Recognition of a Clp R domain by a minibinder

A surface that mixes hydrocarbon, aromatic rings, charges and exposed backbone poses a double problem: a partner must cover the nonpolar parts without stranding the polar groups it takes from water. Such a site lies on the Clp R domain-containing protein of Nocardioides, addressed here by an 87-residue minibinder. None of these binders has been made or assayed; their structures and binding effects are all computed.

Target: MRLSRLPPPVPESAMTPAARAVLGFAKAEAQRLNHHYLGTEHLLLGIMRDGASDVARILASHADLGSVRTKVSEIVGVGSDASAGELPLTPRVSKVLHLARREAEMYGEMRIAPAHLLLGILREGEGIATHVLLELHIDMGTVRAETSRSLGPPRVRPADKPPEG

Starting binder: MKRKSKFKHLKDHISGFNEFETKQNLKLIDALKKSGIPLEGFKFLLEYVEEKEKEMKKNPPNPEELKGIKKIKKRLKKVIKELEKEE

Backbone model:
Amino acid sequence: MRLSRLPPPVPESAMTPAARAVLGFAKAEAQRLNHHYLGTEHLLLGIMRDGASDVARILASHADLGSVRTKVSEIVGVGSDASAGELPLTPRVSKVLHLARREAEMYGEMRIAPAHLLLGILREGEGIATHVLLELHIDMGTVRAETSRSLGPPRVRPADKPPEG
Amino acid sequence: MKRKSKFKHLKDHISGFNEFETKQNLKLIDALKKSGIPLEGFKFLLEYVEEKEKEMKKNPPNPEELKGIKKIKKRLKKVIKELEKEE
């Protein structure tokens, strides 16, 4: 059997406890909206609910959680049927998780933290989460720079070397 | 009825048409129906997917992606028919 022609899901073991908590908060936000899927908009809300992370504070300095929740519901609506149980990830969230893993590797980390989740959202760039940020007039370049600064300098470097002796 | 653009963001739930993405898109379509997305939202998505199919046919398509897009269209048409019967 070939190894997958499909990317394998990012396992929970690849995530810090804080990143797993973010996914839990994201599921709760989706259920609050009666949504039966987990999209990047819910992941963004989950990141903002994580009180232990620097990136929740970074995002809060640009817009309060209530404003982001309102914008999400304005864009995607509120569902009619109560949502419970497991929620399938949208394809875009699956891509964000893979990108977040690559961000963690760039910073020399073994596990995805909430900062890497946010960088994954921004790197993916086309989801409803980034649409929400744009409609709130949040400069995503600024958020990316602030988030990257919170992680310190990257530890994994490209193969090319600086030109010096 | 609000302007057509009120559903434009639904296209952001579809990231591509390879085999993995297609499986996820099919799950998403079913989840969107459970989430109460109205008939007009699914008509918008079908229109979007049909536009992507036309773009794909202008270039040498990846057979996997062509198969994926056809599966997505079929599921959207099924959901539309089901919602039309409920209305």

Initially, the binder's first helix sets His9 against target Ile75, and His13 against target Tyr37 and Thr90. Its second helix runs from Phe20, on target Leu6, to Ser35, beside the target loop bearing His35, His36 and Tyr37. All mutations are in the binder, and each variant is built on and compared with the running best.

Glutamate in place of Phe20, aspartate in place of Ser35 and aspartate in place of Glu64 give a better predicted binder. Asp35 keeps serine's contacts and adds hydrogen bonds to target His36 and, through its own backbone, Ser80. Glu20 still lies on target Leu6, while Asp64 has no lasting contact. Binder His9, Asp12 and Gln24 also gain hydrogen bonds. A carboxylate plausibly suits the histidine-bearing loop, though no mutation can be credited alone. This variant becomes the running best.

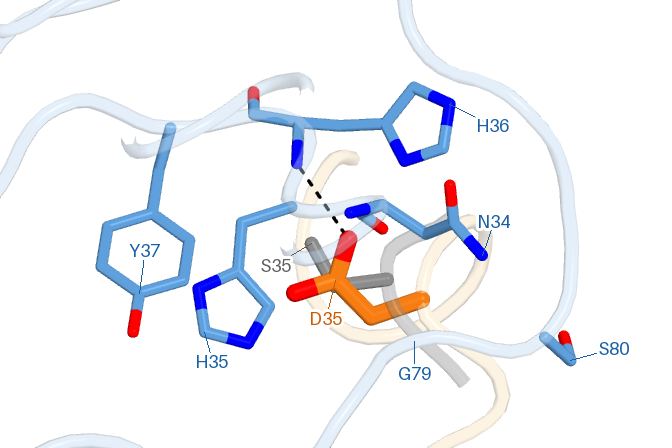
Aspartate in place of Ser35 near target His35, His36, Tyr37 and Ser80, with the old side chain gray, the new one orange and target residues blue. Only one of the repeated predictions is pictured each time, with dashes for its possible hydrogen bonds; the discussion ignores those that don't recur across predictions.

With isoleucine in place of Lys11, glycine in place of Asn18 and threonine in place of Asn62, predicted affinity is essentially unchanged. Position 11 only grazes target Arg92 with either side chain, and the other two stay clear of the target, which may explain the indifference. Although binder Glu21 gains contact with target Leu6, the running best stands.

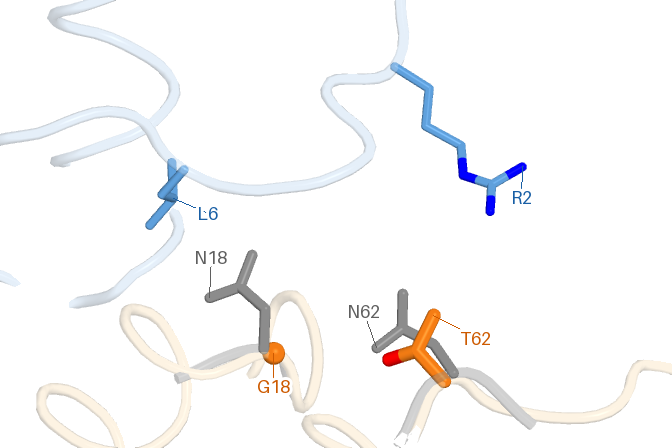
Threonine in place of Asn62 and glycine in place of Asn18, with target Arg2 and Leu6.

Threonine in place of His13, tryptophan in place of Ser15 and alanine in place of Glu21 are strongly disfavored by the calculation, which finds no reliable binding arrangement. His13 had touched target Tyr37 and Ile128 and hydrogen-bonded to Glu41. Threonine may be too short to do likewise, and tryptophan may crowd target Arg92, where serine had rested. The variant is dropped.

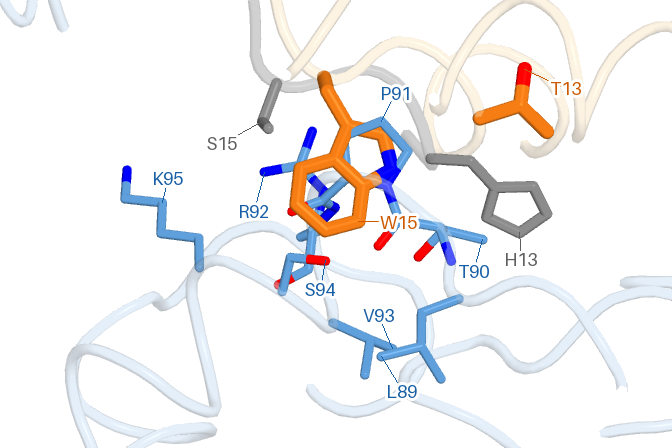
Tryptophan in place of Ser15 and threonine in place of His13, overlaid on the earlier pose near target Thr90, Pro91, Arg92 and Lys95.

A variant with lysine in place of His9, isoleucine in place of His13 and tryptophan in place of Asp35 is a far poorer predicted binder and is discarded. Its position on the target is uncertain. All three original side chains made hydrogen bonds, His9 to the backbone of target Ile75, so several polar anchors are probably disturbed at once.

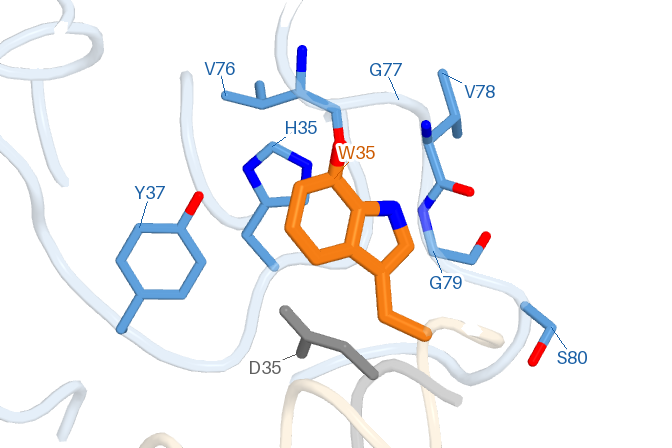
Tryptophan in place of Asp35, with target His35, Tyr37, Val76 and Ser80.

Glutamate in place of His9, phenylalanine in place of Ser15 and serine in place of Asp35 are expected to reduce affinity sharply. No dependable complex emerges, and none is kept. Serine was compatible with the starting pose, so suspicion falls more on the charge introduced beside target Ile75, Val76 and Ile128, or on another bulky ring at position 15.

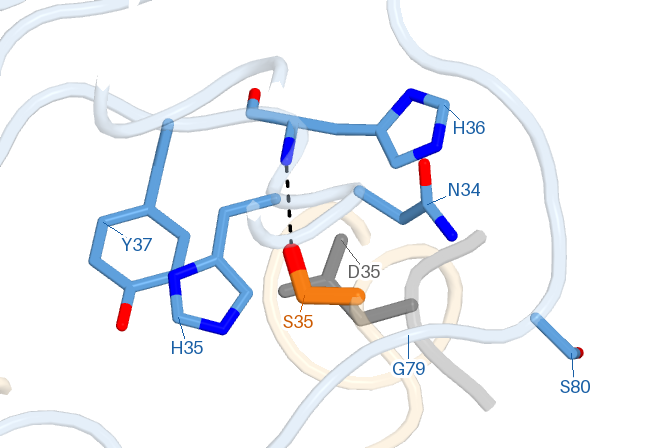
Serine in place of Asp35 beside the target's Asn34 to Tyr37 loop, Gly79 and Ser80.

The calculation favors leucine in place of each of Asp12, Ser15 and Gln24. Leu12 gives up a hydrogen bond to target His131 but lies against both that ring and Ile128, retaining its backbone bond to Arg92. Leu15 extends serine's contact with target Arg92 to Pro91 and Lys95. Leu24 stays on target Pro91, losing the bond to Ser94, and binder His13 gains a hydrogen bond to target Tyr37. Arginine and lysine have hydrocarbon stems, so burying nonpolar surface here plausibly repays the lost bonds. All three leucines enter the running best.

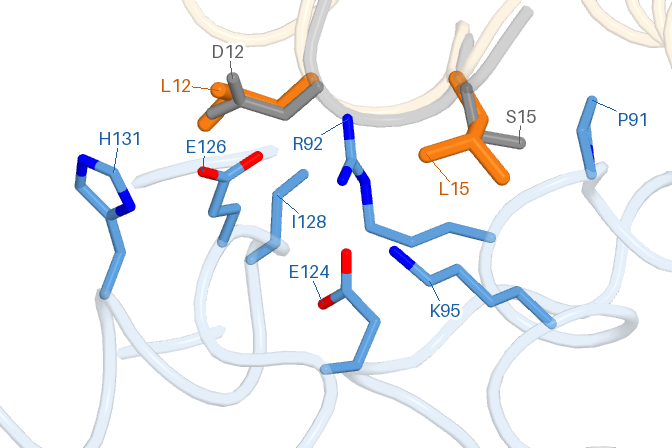
Leucines in place of Asp12 and Ser15 among target Pro91, Arg92, Lys95, Ile128 and His131.

Glutamine in place of both Asn18 and Glu21, with leucine in place of Ala31, makes a much poorer predicted binder, with no trustworthy pose. Asn18 had rested on target Leu6, and Glu21 had only brushed Pro91. Ala31 had fitted against target His36 and Tyr37, where leucine may lack room. The running best is retained.

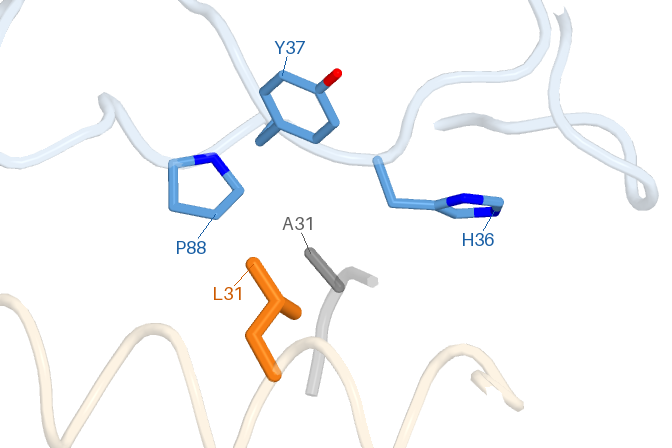
Leucine in place of Ala31, with target His36, Tyr37 and Pro88.

Isoleucine in place of Leu24, aspartate in place of Asn25 and asparagine in place of Lys34 are heavily disfavored by the calculation and go no further. The binder finds no convincing placement. Leu24 had covered target Pro91, which Asn25 grazed, and Lys34 had lain along target His36. Altered branching and a shorter chain might weaken these contacts, but the cause is unresolved.

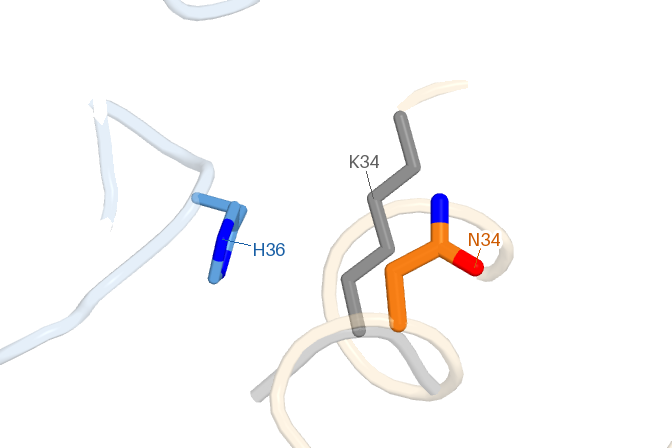
Asparagine in place of Lys34, superposed on the earlier pose beside target His36.

Predicted affinity falls with isoleucine in place of Leu15, arginine in place of Glu21 and glutamine in place of Asp35. Ile15 touches the same residues as leucine, and Arg21 settles on target Pro91. Gln35 keeps the bonds to the target's His36 backbone and Ser80 but loses the additional one to His36, suggesting that a longer, neutral amide fits less well. Binder Ile14 loses its backbone bond to target Arg92, and Ala31 leaves target Tyr37. The variant is set aside.

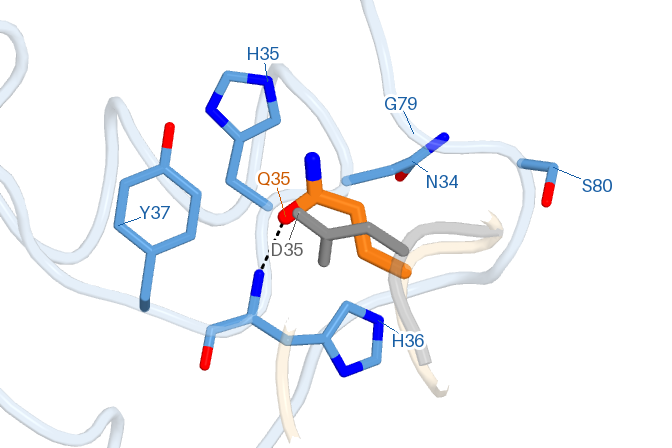
Glutamine in place of Asp35 near target His35, His36, Tyr37 and Ser80.

Combining phenylalanine in place of His13, histidine in place of Glu19 and glycine in place of Ala31 yields a far poorer predicted binder, which cannot be placed with confidence. Phenylalanine cannot reproduce histidine's hydrogen bond to target Tyr37, and glycine removes the methyl group touching that same ring. Either may matter more than the marginal contact of Glu19 with target Leu6. Nothing is carried forward.

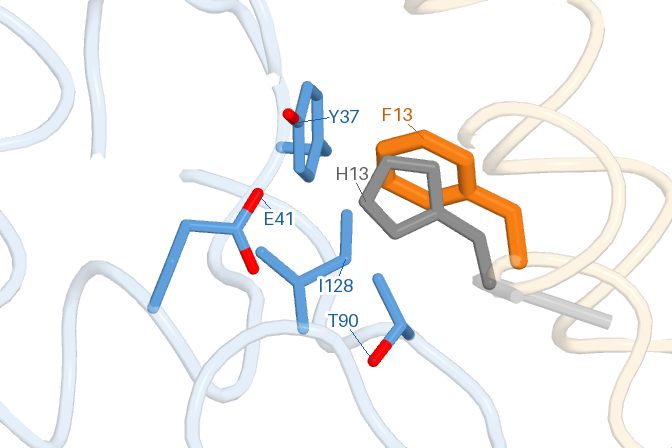
Phenylalanine in place of His13, overlaid on the earlier pose with target Tyr37, Glu41, Thr90 and Ile128.

Tyrosine in place of Leu12, glycine in place of Ala31 and glutamate in place of Lys57 are expected to reduce affinity, and are not adopted. Tyr12 preserves leucine's contacts, and position 57 remains away from the target. Gly31, however, loses target Tyr37 and scarcely reaches His36. That lost packing, together with glycine's weak preference for helices, is the likeliest explanation.

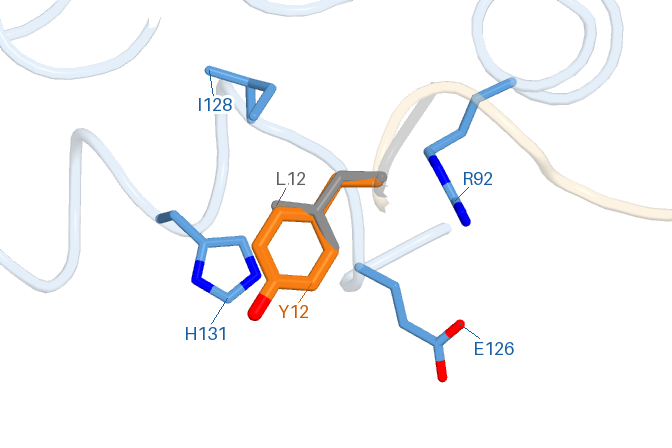
Tyrosine in place of Leu12 beside target Arg92, Glu126, Ile128 and His131.

The calculation strongly disfavors phenylalanine in place of Asn18, glycine in place of Ala31 and glutamate in place of Asp35. Phe18 trades target Leu6 for Arg5, and Gly31 again withdraws from the rings. Glu35, like glutamine, lacks the additional bond to target His36, so length appears to matter even when charge is conserved. Binder Glu21 gains a bond to the target's Leu6 backbone, but Glu20 leaves that residue and Ile14 loses its bond to target Arg92. The running best stays.

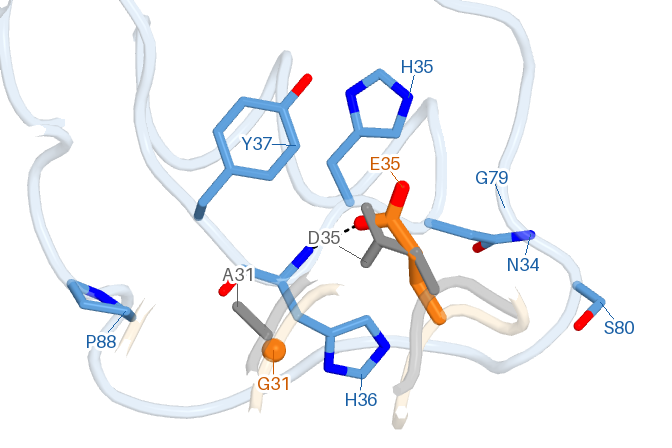
Glutamate in place of Asp35 and glycine in place of Ala31, with target His35, His36, Tyr37, Ser80 and Pro88.

A large loss of affinity is expected from aspartate in place of Leu15, asparagine in place of Glu20 and histidine in place of Lys34. Asp15 forms a salt bridge with target Arg92, but abandons Pro91 and Lys95 and approaches the like charge of target Glu124. The ion pair probably cannot offset these costs. Asn20 only skims target Leu6 and Pro7, His34 stays on target His36, and binder Ile14 again loses its backbone bond. The variant is rejected.

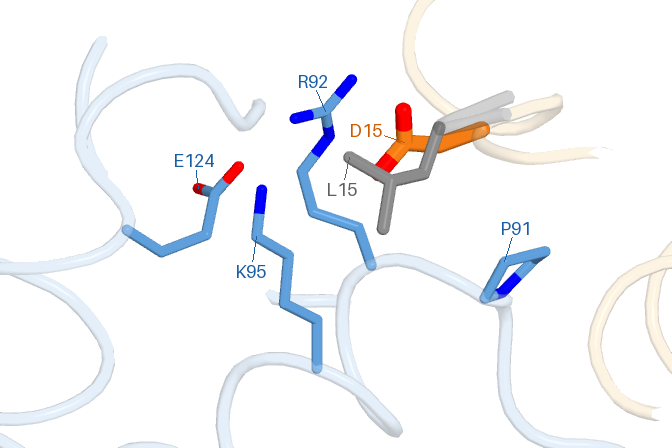
Aspartate in place of Leu15 among target Pro91, Arg92, Lys95 and Glu124.

Asparagine in place of Glu19, proline in place of Glu21 and valine in place of Lys34 produce a much poorer predicted binder, also discarded. Positions 19 and 21 lose their faint contacts, while Val34 still meets target His36. Farther off, binder His13 loses its bond to target Tyr37 and its contact with Thr90, and Ile14 its bond to Arg92. Proline, which lacks an amide hydrogen, may distort the second helix and displace its neighbors.

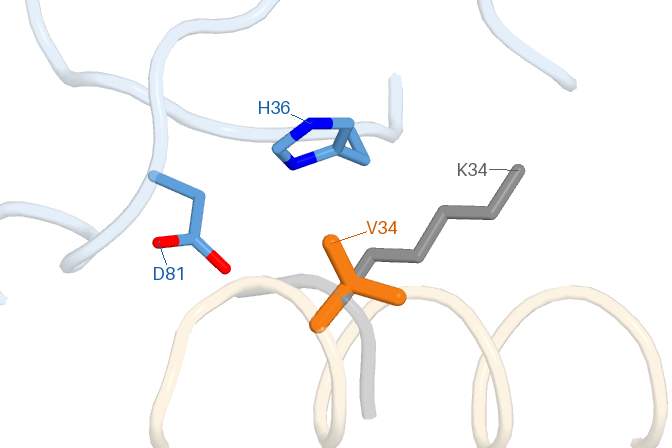
Valine in place of Lys34, with target His36 and Asp81.

Valine in place of Leu12, lysine in place of Ala31 and glutamate in place of Asp35 are strongly disfavored by the calculation, leaving no credible pose. Valine may fall short of target Ile128 and His131, lysine may crowd target His36 and Tyr37, and glutamate has already missed one of aspartate's bonds. The running best is unchanged.

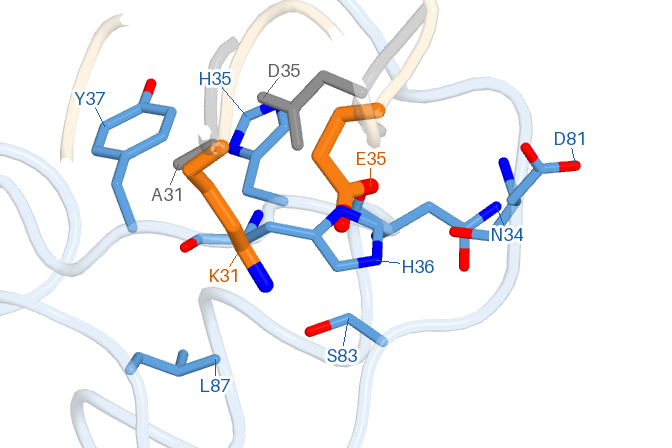
Glutamate in place of Asp35 and lysine in place of Ala31, laid onto the earlier pose near target His35, His36, Tyr37 and Asp81.

With phenylalanine in place of Leu28, glutamate in place of Ala31 and isoleucine in place of Leu32, expected affinity drops steeply and the binding geometry becomes uncertain. All three original residues touched target Tyr37. Added bulk, charge and altered branching probably spoil the fit around that ring, and the variant is abandoned.

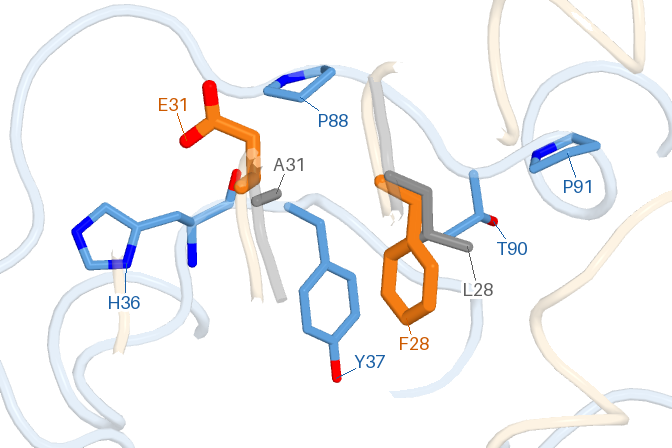
Phenylalanine in place of Leu28 and glutamate in place of Ala31, superposed on the earlier pose with target His36, Tyr37, Pro88, Thr90 and Pro91.

Isoleucine in place of Leu15, alanine in place of Lys27 and glutamine in place of Glu87 are expected to enhance affinity. Ile15 keeps target Pro91, Arg92 and Lys95 and adds Leu6. Ala27 maintains contact with target Pro88 using a small, helix-favoring side chain, while Gln87 stays off the interface. Binder His13 loses its bond to target Tyr37, so that bond seems dispensable. Because Ile15 also appeared in a disfavored variant, its benefit may depend on context or belong to its companions. All three mutations are kept.

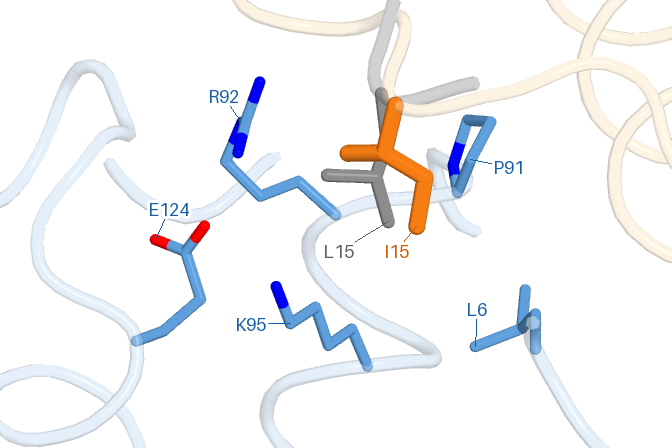
Isoleucine in place of Leu15 among target Leu6, Pro91, Arg92, Lys95 and Glu124.

This variant is the best overall, a far better predicted binder than the start, with a confidently modelled interface.

Final binder: MKRKSKFKHLKLHIIGFNEEETKLNLALIDALKKDGIPLEGFKFLLEYVEEKEKEMKKNPPNPDELKGIKKIKKRLKKVIKELEKEQ

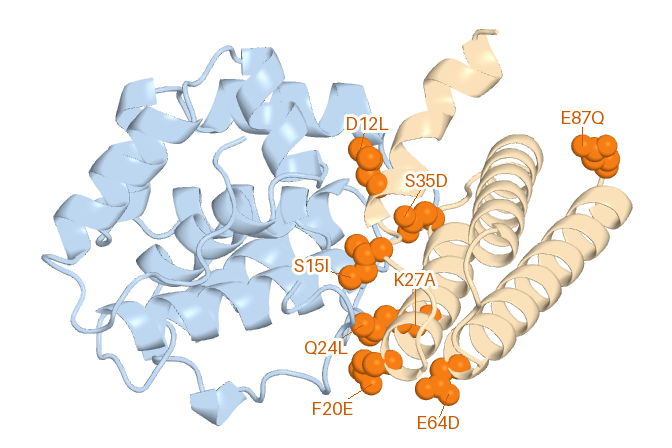
The final complex, with the target pale blue, the binder pale orange and side chains that differ from the start as orange spheres.

Since mutations came in groups, individual preferences remain inferences. The predictions favor aliphatic side chains on the target's exposed hydrocarbon: leucine at binder position 12 against Ile128 and His131, isoleucine or leucine at 15 against Pro91, Arg92 and Lys95, and leucine at 24 on Pro91. Around target His36 and Tyr37, they favor alanine at binder position 31, flanked by Leu28, Leu32 and Lys34, with a short carboxylate at 35.

They also favor keeping binder His9, which bonds to the backbone of target Ile75, binder His13 against target Tyr37 and Thr90, and the backbone bonds from binder positions 12 and 14 to target Arg92. On the same predicted evidence, the features to avoid are large rings or negative charge at position 15, glycine or bulk at 31, longer side chains at 35, and proline in the second helix.